Side-chain swaps in a minibinder against a phage protein

Target, a phage protein: MKNLEELKNRAIESGFKYAYGRFEEEVTPPHLIVTSPESDNFSADDKVFLKVNSLILELTTIKKDLEIENKIEENILYDVVWSKEETNIDDENVYNVSYFFEI

Starting minibinder: DKYYITFKIKRKGKYYYVDIEARKRGKILKLKVKIYYDGKKYYATFDFKFKVKKFSKLREVMRFIRKIARNIVKRL

Modelled complex:
Amino acid sequence: MKNLEELKNRAIESGFKYAYGRFEEEVTPPHLIVTSPESDNFSADDKVFLKVNSLILELTTIKKDLEIENKIEENILYDVVWSKEETNIDDENVYNVSYFFEI
Amino acid sequence: DKYYITFKIKRKGKYYYVDIEARKRGKILKLKVKIYYDGKKYYATFDFKFKVKKFSKLREVMRFIRKIARNIVKRL
């Protein structure tokens, strides 16, 4: 994977609802959001040049779904080294899996 | 090196209890964070660090907690 456009194309071809940064409005799970930590809440005034090296691909589902996770790992992130973070809040019907990788 | 982190969050009244398990290269680290919501702000306390942070939204607290956990696991 060389750039964000290729990431987007892989996600869409795999059948995912996909947004960079944030969806415009209401999107029901499952969906994918891609962000870059360098463009994030670093409340810096900074002159930082958006050179994207680190990305986070966030999967949101209603509950843990290994089939969806496998699809992402095998069809989207197959040529990058990634780390995985999962978050579950017991009283909410939302499960988050975030993949961290560099391009 | 790949790592794996799980955040399990339980709400009890005005408190959120976050159990964190991080794994890298066969090493396991477990952390606990307690979050208090006083009706206006969120206060996070780490069991390995007596530092309280103030936040306006739960999402901000979780972002901070994930950042800390990630930094720790990368150094394993």

All structures and effects described here are computed, not measured by experiment.

Step 1. According to the structural model, Y43W/R66K increases binding relative to the starting design. On the binder's helix, R66 hydrogen-bonds to target T87; lysine keeps that bond and the positive charge, and also rests against target E85 and T87. Binder position 43, in the fourth strand, has no lasting target contact as either aromatic residue. The closer fit of K66 may explain the gain, but the swaps are not tested separately. Both enter the template, the best design so far, on which the next step is built.

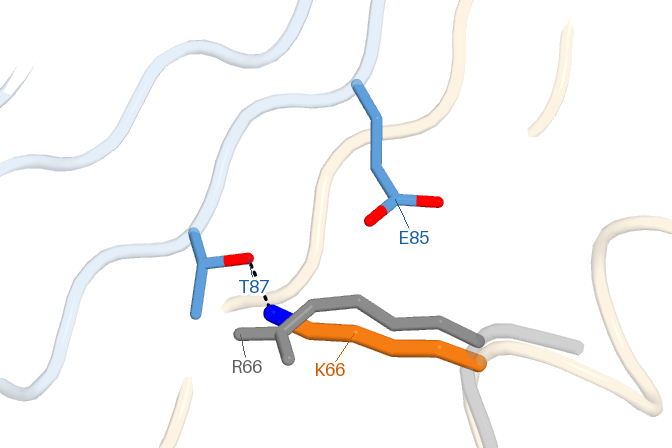
Binder swap R66K beside target E85 and T87, with the old side chain in gray, the new one in orange and target residues in blue. Here and below, any dashes link polar atoms that lie close in one sampled model; the text counts only contacts that most of the models share.

Step 2. K2P is predicted to make the binder bind the target better. Position 2 lies in the loop before the binder's first strand and leans on target V81 as both lysine and proline. The contacts therefore do not explain the gain, although proline restricts the backbone and may steady this end of the chain. P2 joins the template.

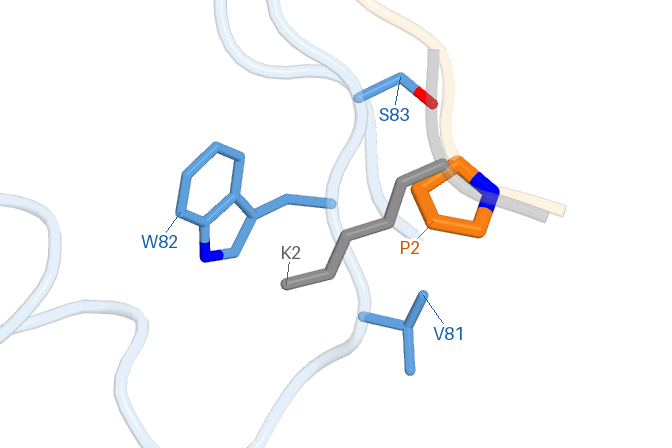
Binder swap K2P with target V81, W82 and S83.

Step 3. As a result of Y3I/L58R, computed affinity decreases sharply. In the template, binder loop residue Y3 lies against target S83 and makes backbone hydrogen bonds with S83 and K84, while L58 in the binder's helix has no regular target contact. The variant cannot be placed reliably on the target, so its contacts are unknown. Losing the aromatic ring could loosen the loop, or a charge in place of leucine could disturb the binder's fold. Neither swap is kept.

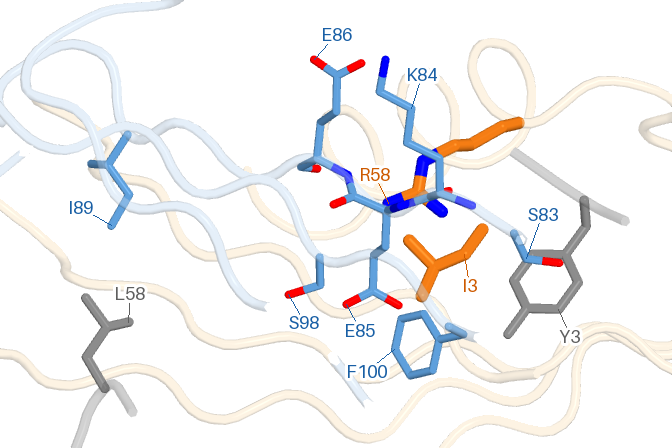
Binder swaps Y3I/L58R, overlaid on the template's pose, with target S83 to E86, I89, S98 and F100.

Step 4. Relative to the template, P2Q/Y3S/T6H/F7R makes the design a far poorer predicted binder. Binder P2 and Y3 normally meet target V81, S83 and K84. In the binder's first strand, T6 grazes target E86, and F7 lies across target E85 and T87 while pairing its backbone with E86 and N88. The model finds no trustworthy arrangement for the variant. Replacing two interface rings with polar side chains is a plausible cause, though no single swap can be blamed. The template is unchanged.

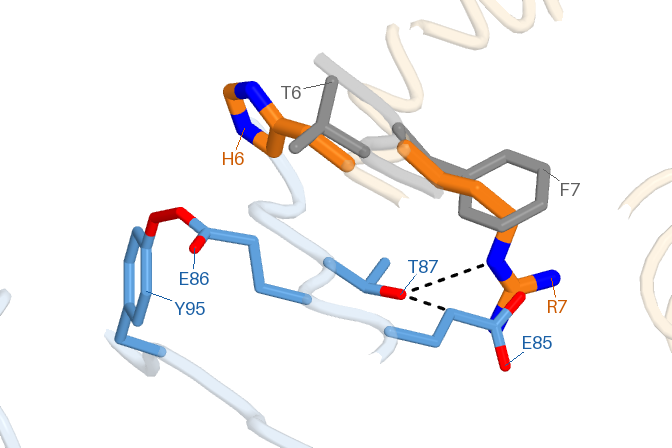
Binder swaps T6H/F7R with target E85, E86, T87 and Y95.

Step 5. The F7R/I9V variant's modelled engagement with the target fades drastically. Binder F7 and I9 together pair with the target backbone at E86, N88 and D90, as neighboring strands do in a sheet, and I9 also presses on target N88 and I89. No dependable complex emerges after the swaps. Arginine might seem a good partner for the acidic target E85, but its flexible, charged side chain may be a poor substitute for a flat ring covering the strand. Both swaps are dropped.

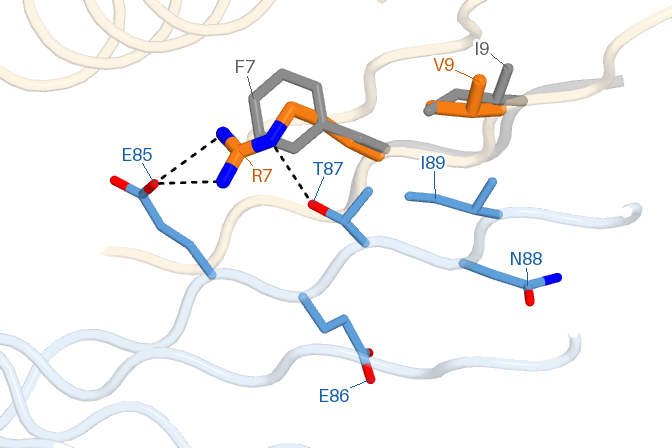
Binder swaps F7R/I9V with target E85 to I89.

Step 6. For the I5R/F7K variant, binding is expected to be much weaker than the template's. Binder I5, also in the first strand, forms backbone hydrogen bonds with target K84 and E86 and, like binder F7, touches target E85. The variant's position on the target is uncertain. Backbone pairing needs no particular side chain in principle, so the loss suggests that these hydrophobic residues help hold the strand in a shape that can pair. The template stands.

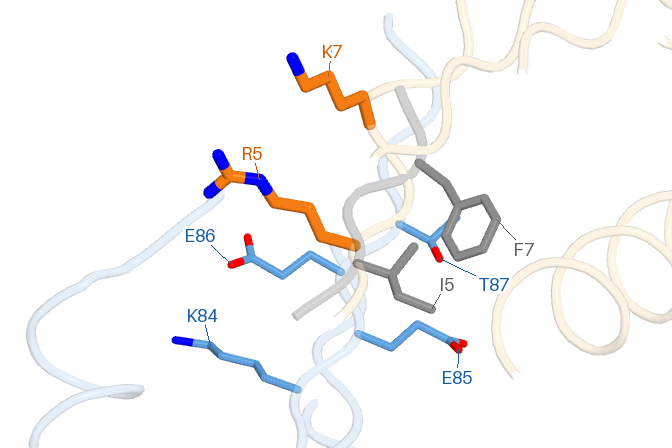
Binder swaps I5R/F7K, overlaid on the template's pose, with target K84 to T87.

Step 7. According to the structural model, T6I/K10M increases binding to the target. Both positions are in the binder's first strand and keep their partners: residue 6 brushes target E86, and residue 10 rests on target D90. The contacts offer no clear reason for the improvement. Isoleucine suits a strand and both swaps make it less polar, which may help, but their contributions cannot be separated. Both are carried forward.

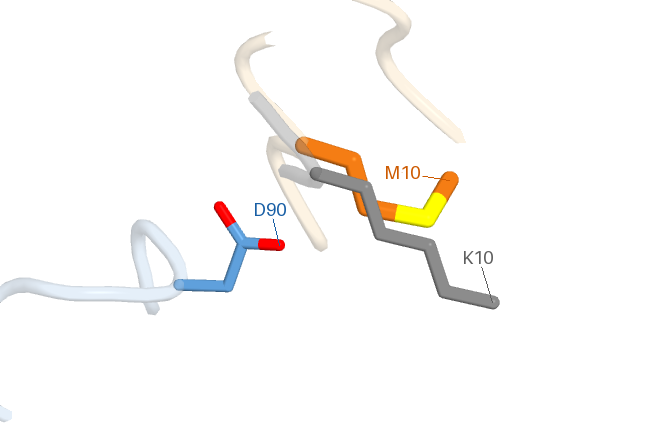
Binder swap K10M with target D90.

Step 8. With I9V, the binder is predicted to bind the target about as well as before. Valine preserves the backbone hydrogen bonds to target N88 and D90 and the contact with target I89. Both side chains are hydrophobic and branch at the beta carbon, and the extra carbon of isoleucine appears to add little here. This also points to F7R as the likelier cause of the loss in step 5. The template retains I9.

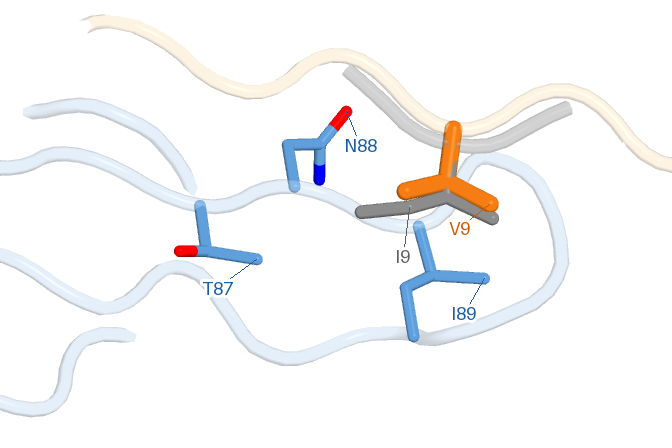
Binder swap I9V with target T87, N88 and I89.

Step 9. As a result of Y3F/F7Q, predicted affinity falls steeply. In the template, binder Y3 contacts target S83, K84 and E85, and binder F7 covers target E85 and T87; the variant yields no reliable structure for comparison. Y3F removes only a hydroxyl, whereas F7Q trades a ring for a polar amide. Together with steps 4 to 6, this suggests that position 7 tolerates polar residues poorly even when they are uncharged, although each of those variants carries other swaps. Neither change is adopted.

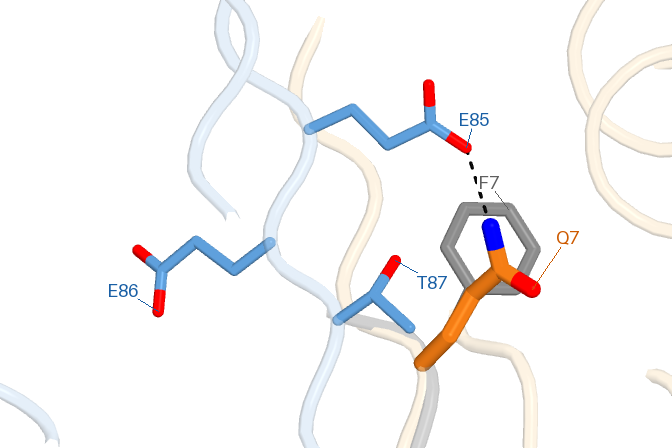
Binder swap F7Q with target E85, E86 and T87.

Step 10. Relative to the template, R11I/K66A gives a much poorer binder in the model. Binder R11, in the first strand, has a backbone hydrogen bond with target D90, and binder K66 both touches and hydrogen-bonds to target T87. The variant has no well-defined placement. Alanine is short and has no side-chain donor for T87, while R11I removes a positive charge near an acidic target loop. Either could matter, and both are discarded.

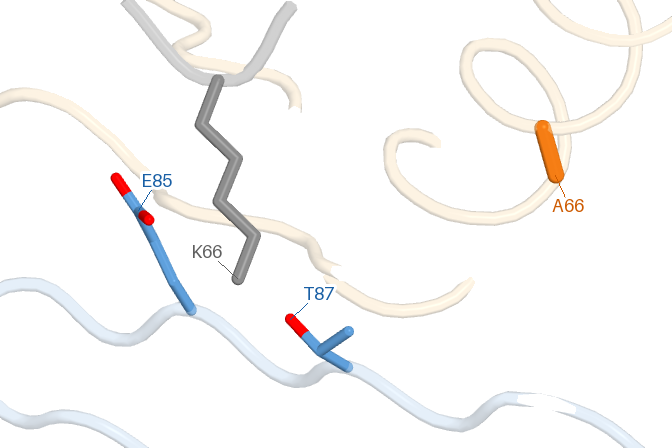
Binder swap K66A, overlaid on the template's pose, with target E85 and T87.

Step 11. The Y4H/K8D/L58F/R63K variant's engagement with the target is predicted to intensify. In the binder's first strand, H4 keeps tyrosine's hydrogen bond to target E86 and its contact with target K84, but no longer lies against E86. Binder residue 8 skims target N88 before and after. In the binder's helix, F58 just reaches target I89, which leucine did not, and position 63 stays out of steady contact. Elsewhere, binder Y3 gains a hydrogen bond to target E85, and binder I6 settles against target E86. The benefit may be shared among these small adjustments, and all four swaps enter the template.

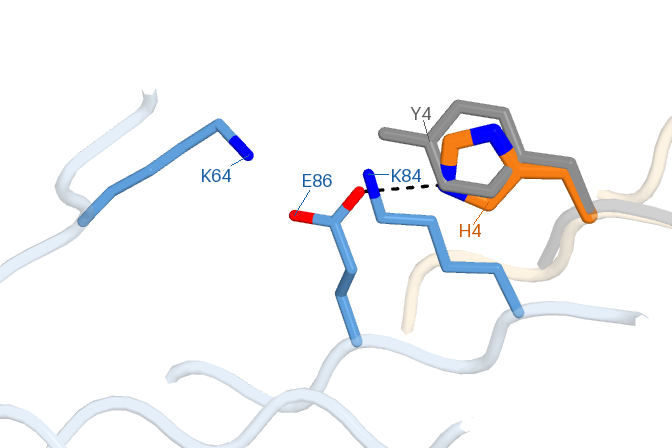
Binder swap Y4H with target K64, K84 and E86.

Step 12. For the I9V/L31I variant, binding is expected to be on par with the template's. Binder V9 again keeps the pairing with target N88 and D90 and the contact with target I89. Position 31, in the binder's third strand, has no persistent target contact as either leucine or its isomer. These conservative swaps are not retained.

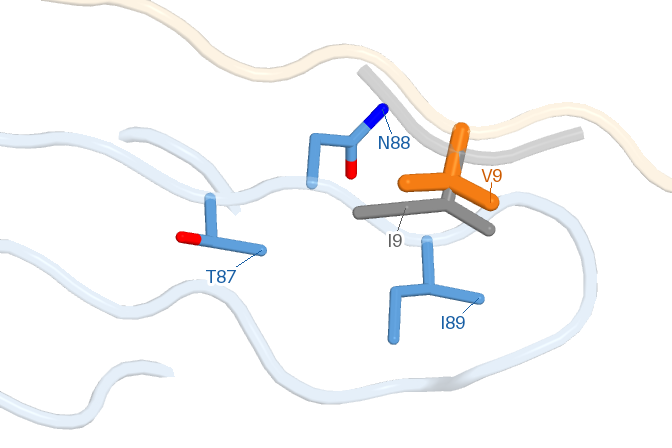
Binder swap I9V beside target T87, N88 and I89.

Step 13. According to the structural model, I9V/K24R leaves binding essentially unaffected. Valine reproduces the contacts of binder I9. K24R exchanges one positive side chain for another in the binder's second strand, where neither engages the target steadily. The template stays as it is.

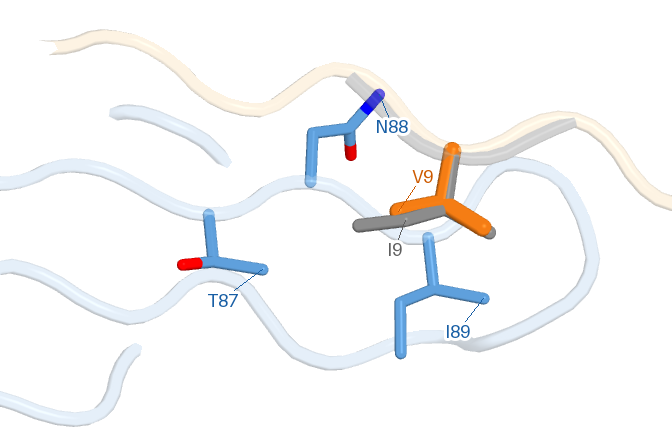
Binder swap I9V and the target segment T87 to I89.

Step 14. D8N/I9K is predicted to make the binder bind the target far worse. Binder D8 only grazes target N88, whereas binder I9 pairs with the target backbone and meets the hydrophobic target I89. The model cannot settle on a complex for the variant. Since position 8 has accommodated both lysine and aspartate, the likelier cause is the charge placed at position 9 beside a nonpolar partner. Both swaps are set aside.

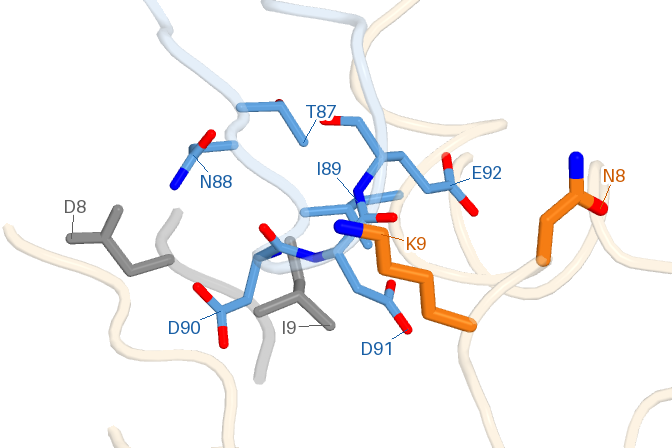
Binder swaps D8N/I9K, overlaid on the template's pose, with target T87 to E92.

Step 15. As a result of D1S/P2G/Y3R/I9V, modelled affinity decreases. In the binder's opening loop, S1 loses a faint contact with target S83, and G2 exchanges proline's contact with target V81 for a backbone bond to target W82. Binder R3 keeps tyrosine's partners and forms a salt bridge with target E85 in place of a hydrogen bond. Along the binder's strand, H4 gains contact with target E86, but I5 loses its side-chain contact with target E85 and V9 lacks the backbone bond to target D90. Valine kept that bond in earlier steps, so the loop swaps, perhaps including the flexible glycine, may unsettle the strand despite the new polar contacts. None is kept.

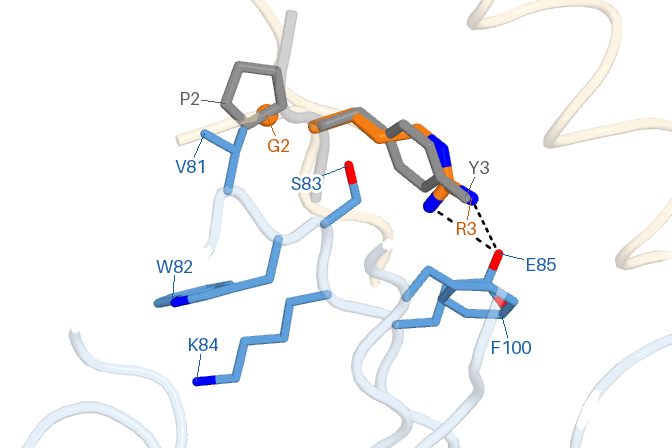
Binder swaps P2G/Y3R with target V81 to E85 and F100.

Step 16. Relative to the template, V33A/F50E makes the design a better predicted binder. Position 33 is in the binder's third strand and position 50 in one of its loops, and neither holds a target contact before or after. The interface contacts do not account for the result; an indirect effect through the binder's fold is possible. Both swaps join the template.

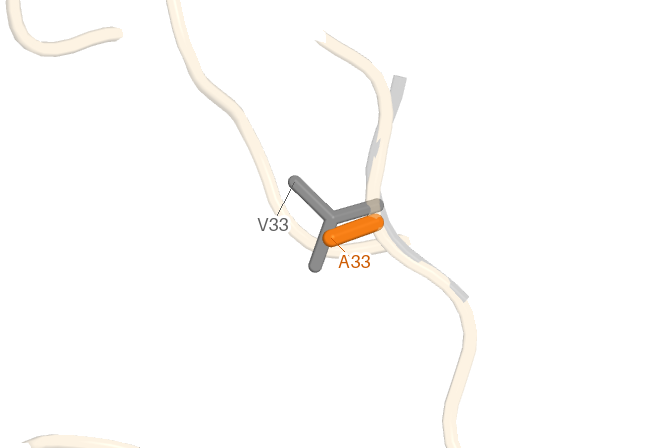
Binder swap V33A, with no target residue near enough to be drawn.

Step 17. The I9V/Y16R variant's computed engagement with the target remains about steady. Binder V9 keeps the contacts of isoleucine. In the binder's second strand, R16 forms a salt bridge with target D91 where tyrosine had no lasting contact, and binder R11 gains a bridge to the same residue. Such charge pairs may bring little net benefit when water competes for both partners. The swaps are not carried forward.

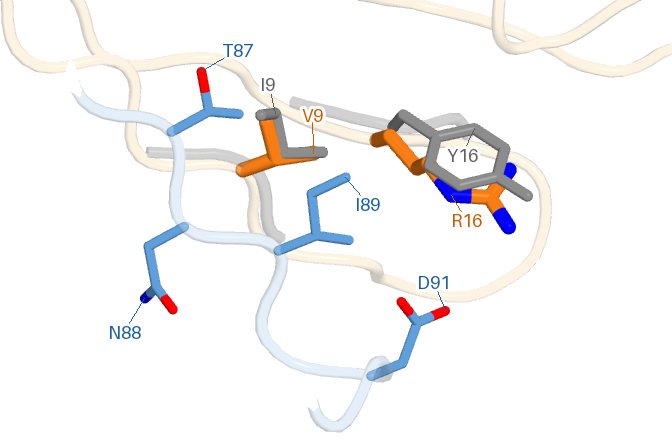
Binder swaps I9V/Y16R with target T87, N88, I89 and D91.

The best design overall is the template from step 16, which carries K2P/Y4H/T6I/K8D/K10M/V33A/Y43W/F50E/L58F/R63K/R66K. It is predicted to bind far better than the starting design, and its interface is modelled with confidence.

Final minibinder: DPYHIIFDIMRKGKYYYVDIEARKRGKILKLKAKIYYDGKKYWATFDFKEKVKKFSKFREVMKFIKKIARNIVKRL

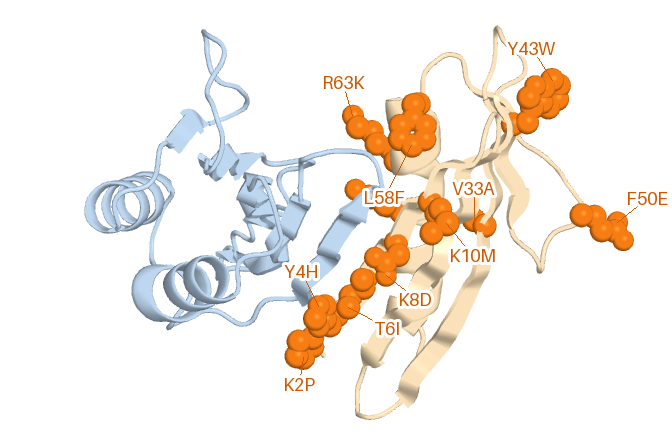
The whole final complex, with the target in pale blue, the binder in pale orange and side chains that differ from the start as orange spheres.

The predictions favor a binder that lays a strand along target K84 to D90, with backbone hydrogen bonds from binder positions 3, 5, 7 and 9. The last three appear to need hydrophobic side chains: isoleucine at 5 against target E85, phenylalanine at 7 over target E85 and T87, and isoleucine or valine at 9 against target I89. Near the binder's N terminus, the favored arrangement has proline at 2 on target V81, tyrosine at 3 on target S83 and E85, a hydrogen-bonding ring at 4 for target E86, and isoleucine at 6 against that same glutamate. The binder's helix adds F58 on target I89, K66 bonded to target T87, and R70, never varied here, which forms a salt bridge with target E85 and lies against target F100.

The predictions disfavor polar or charged residues at binder position 7, positive charges at 5, 9 or 58, replacing Y3, and removing R11 and K66 together, although each of these lessons comes from combined swaps. The target's site is rich in acidic residues, yet the variants that add salt bridges to its E85 or D91 show no predicted gain. Continuous backbone pairing, supported by nonpolar side chains, appears to matter more than added charge.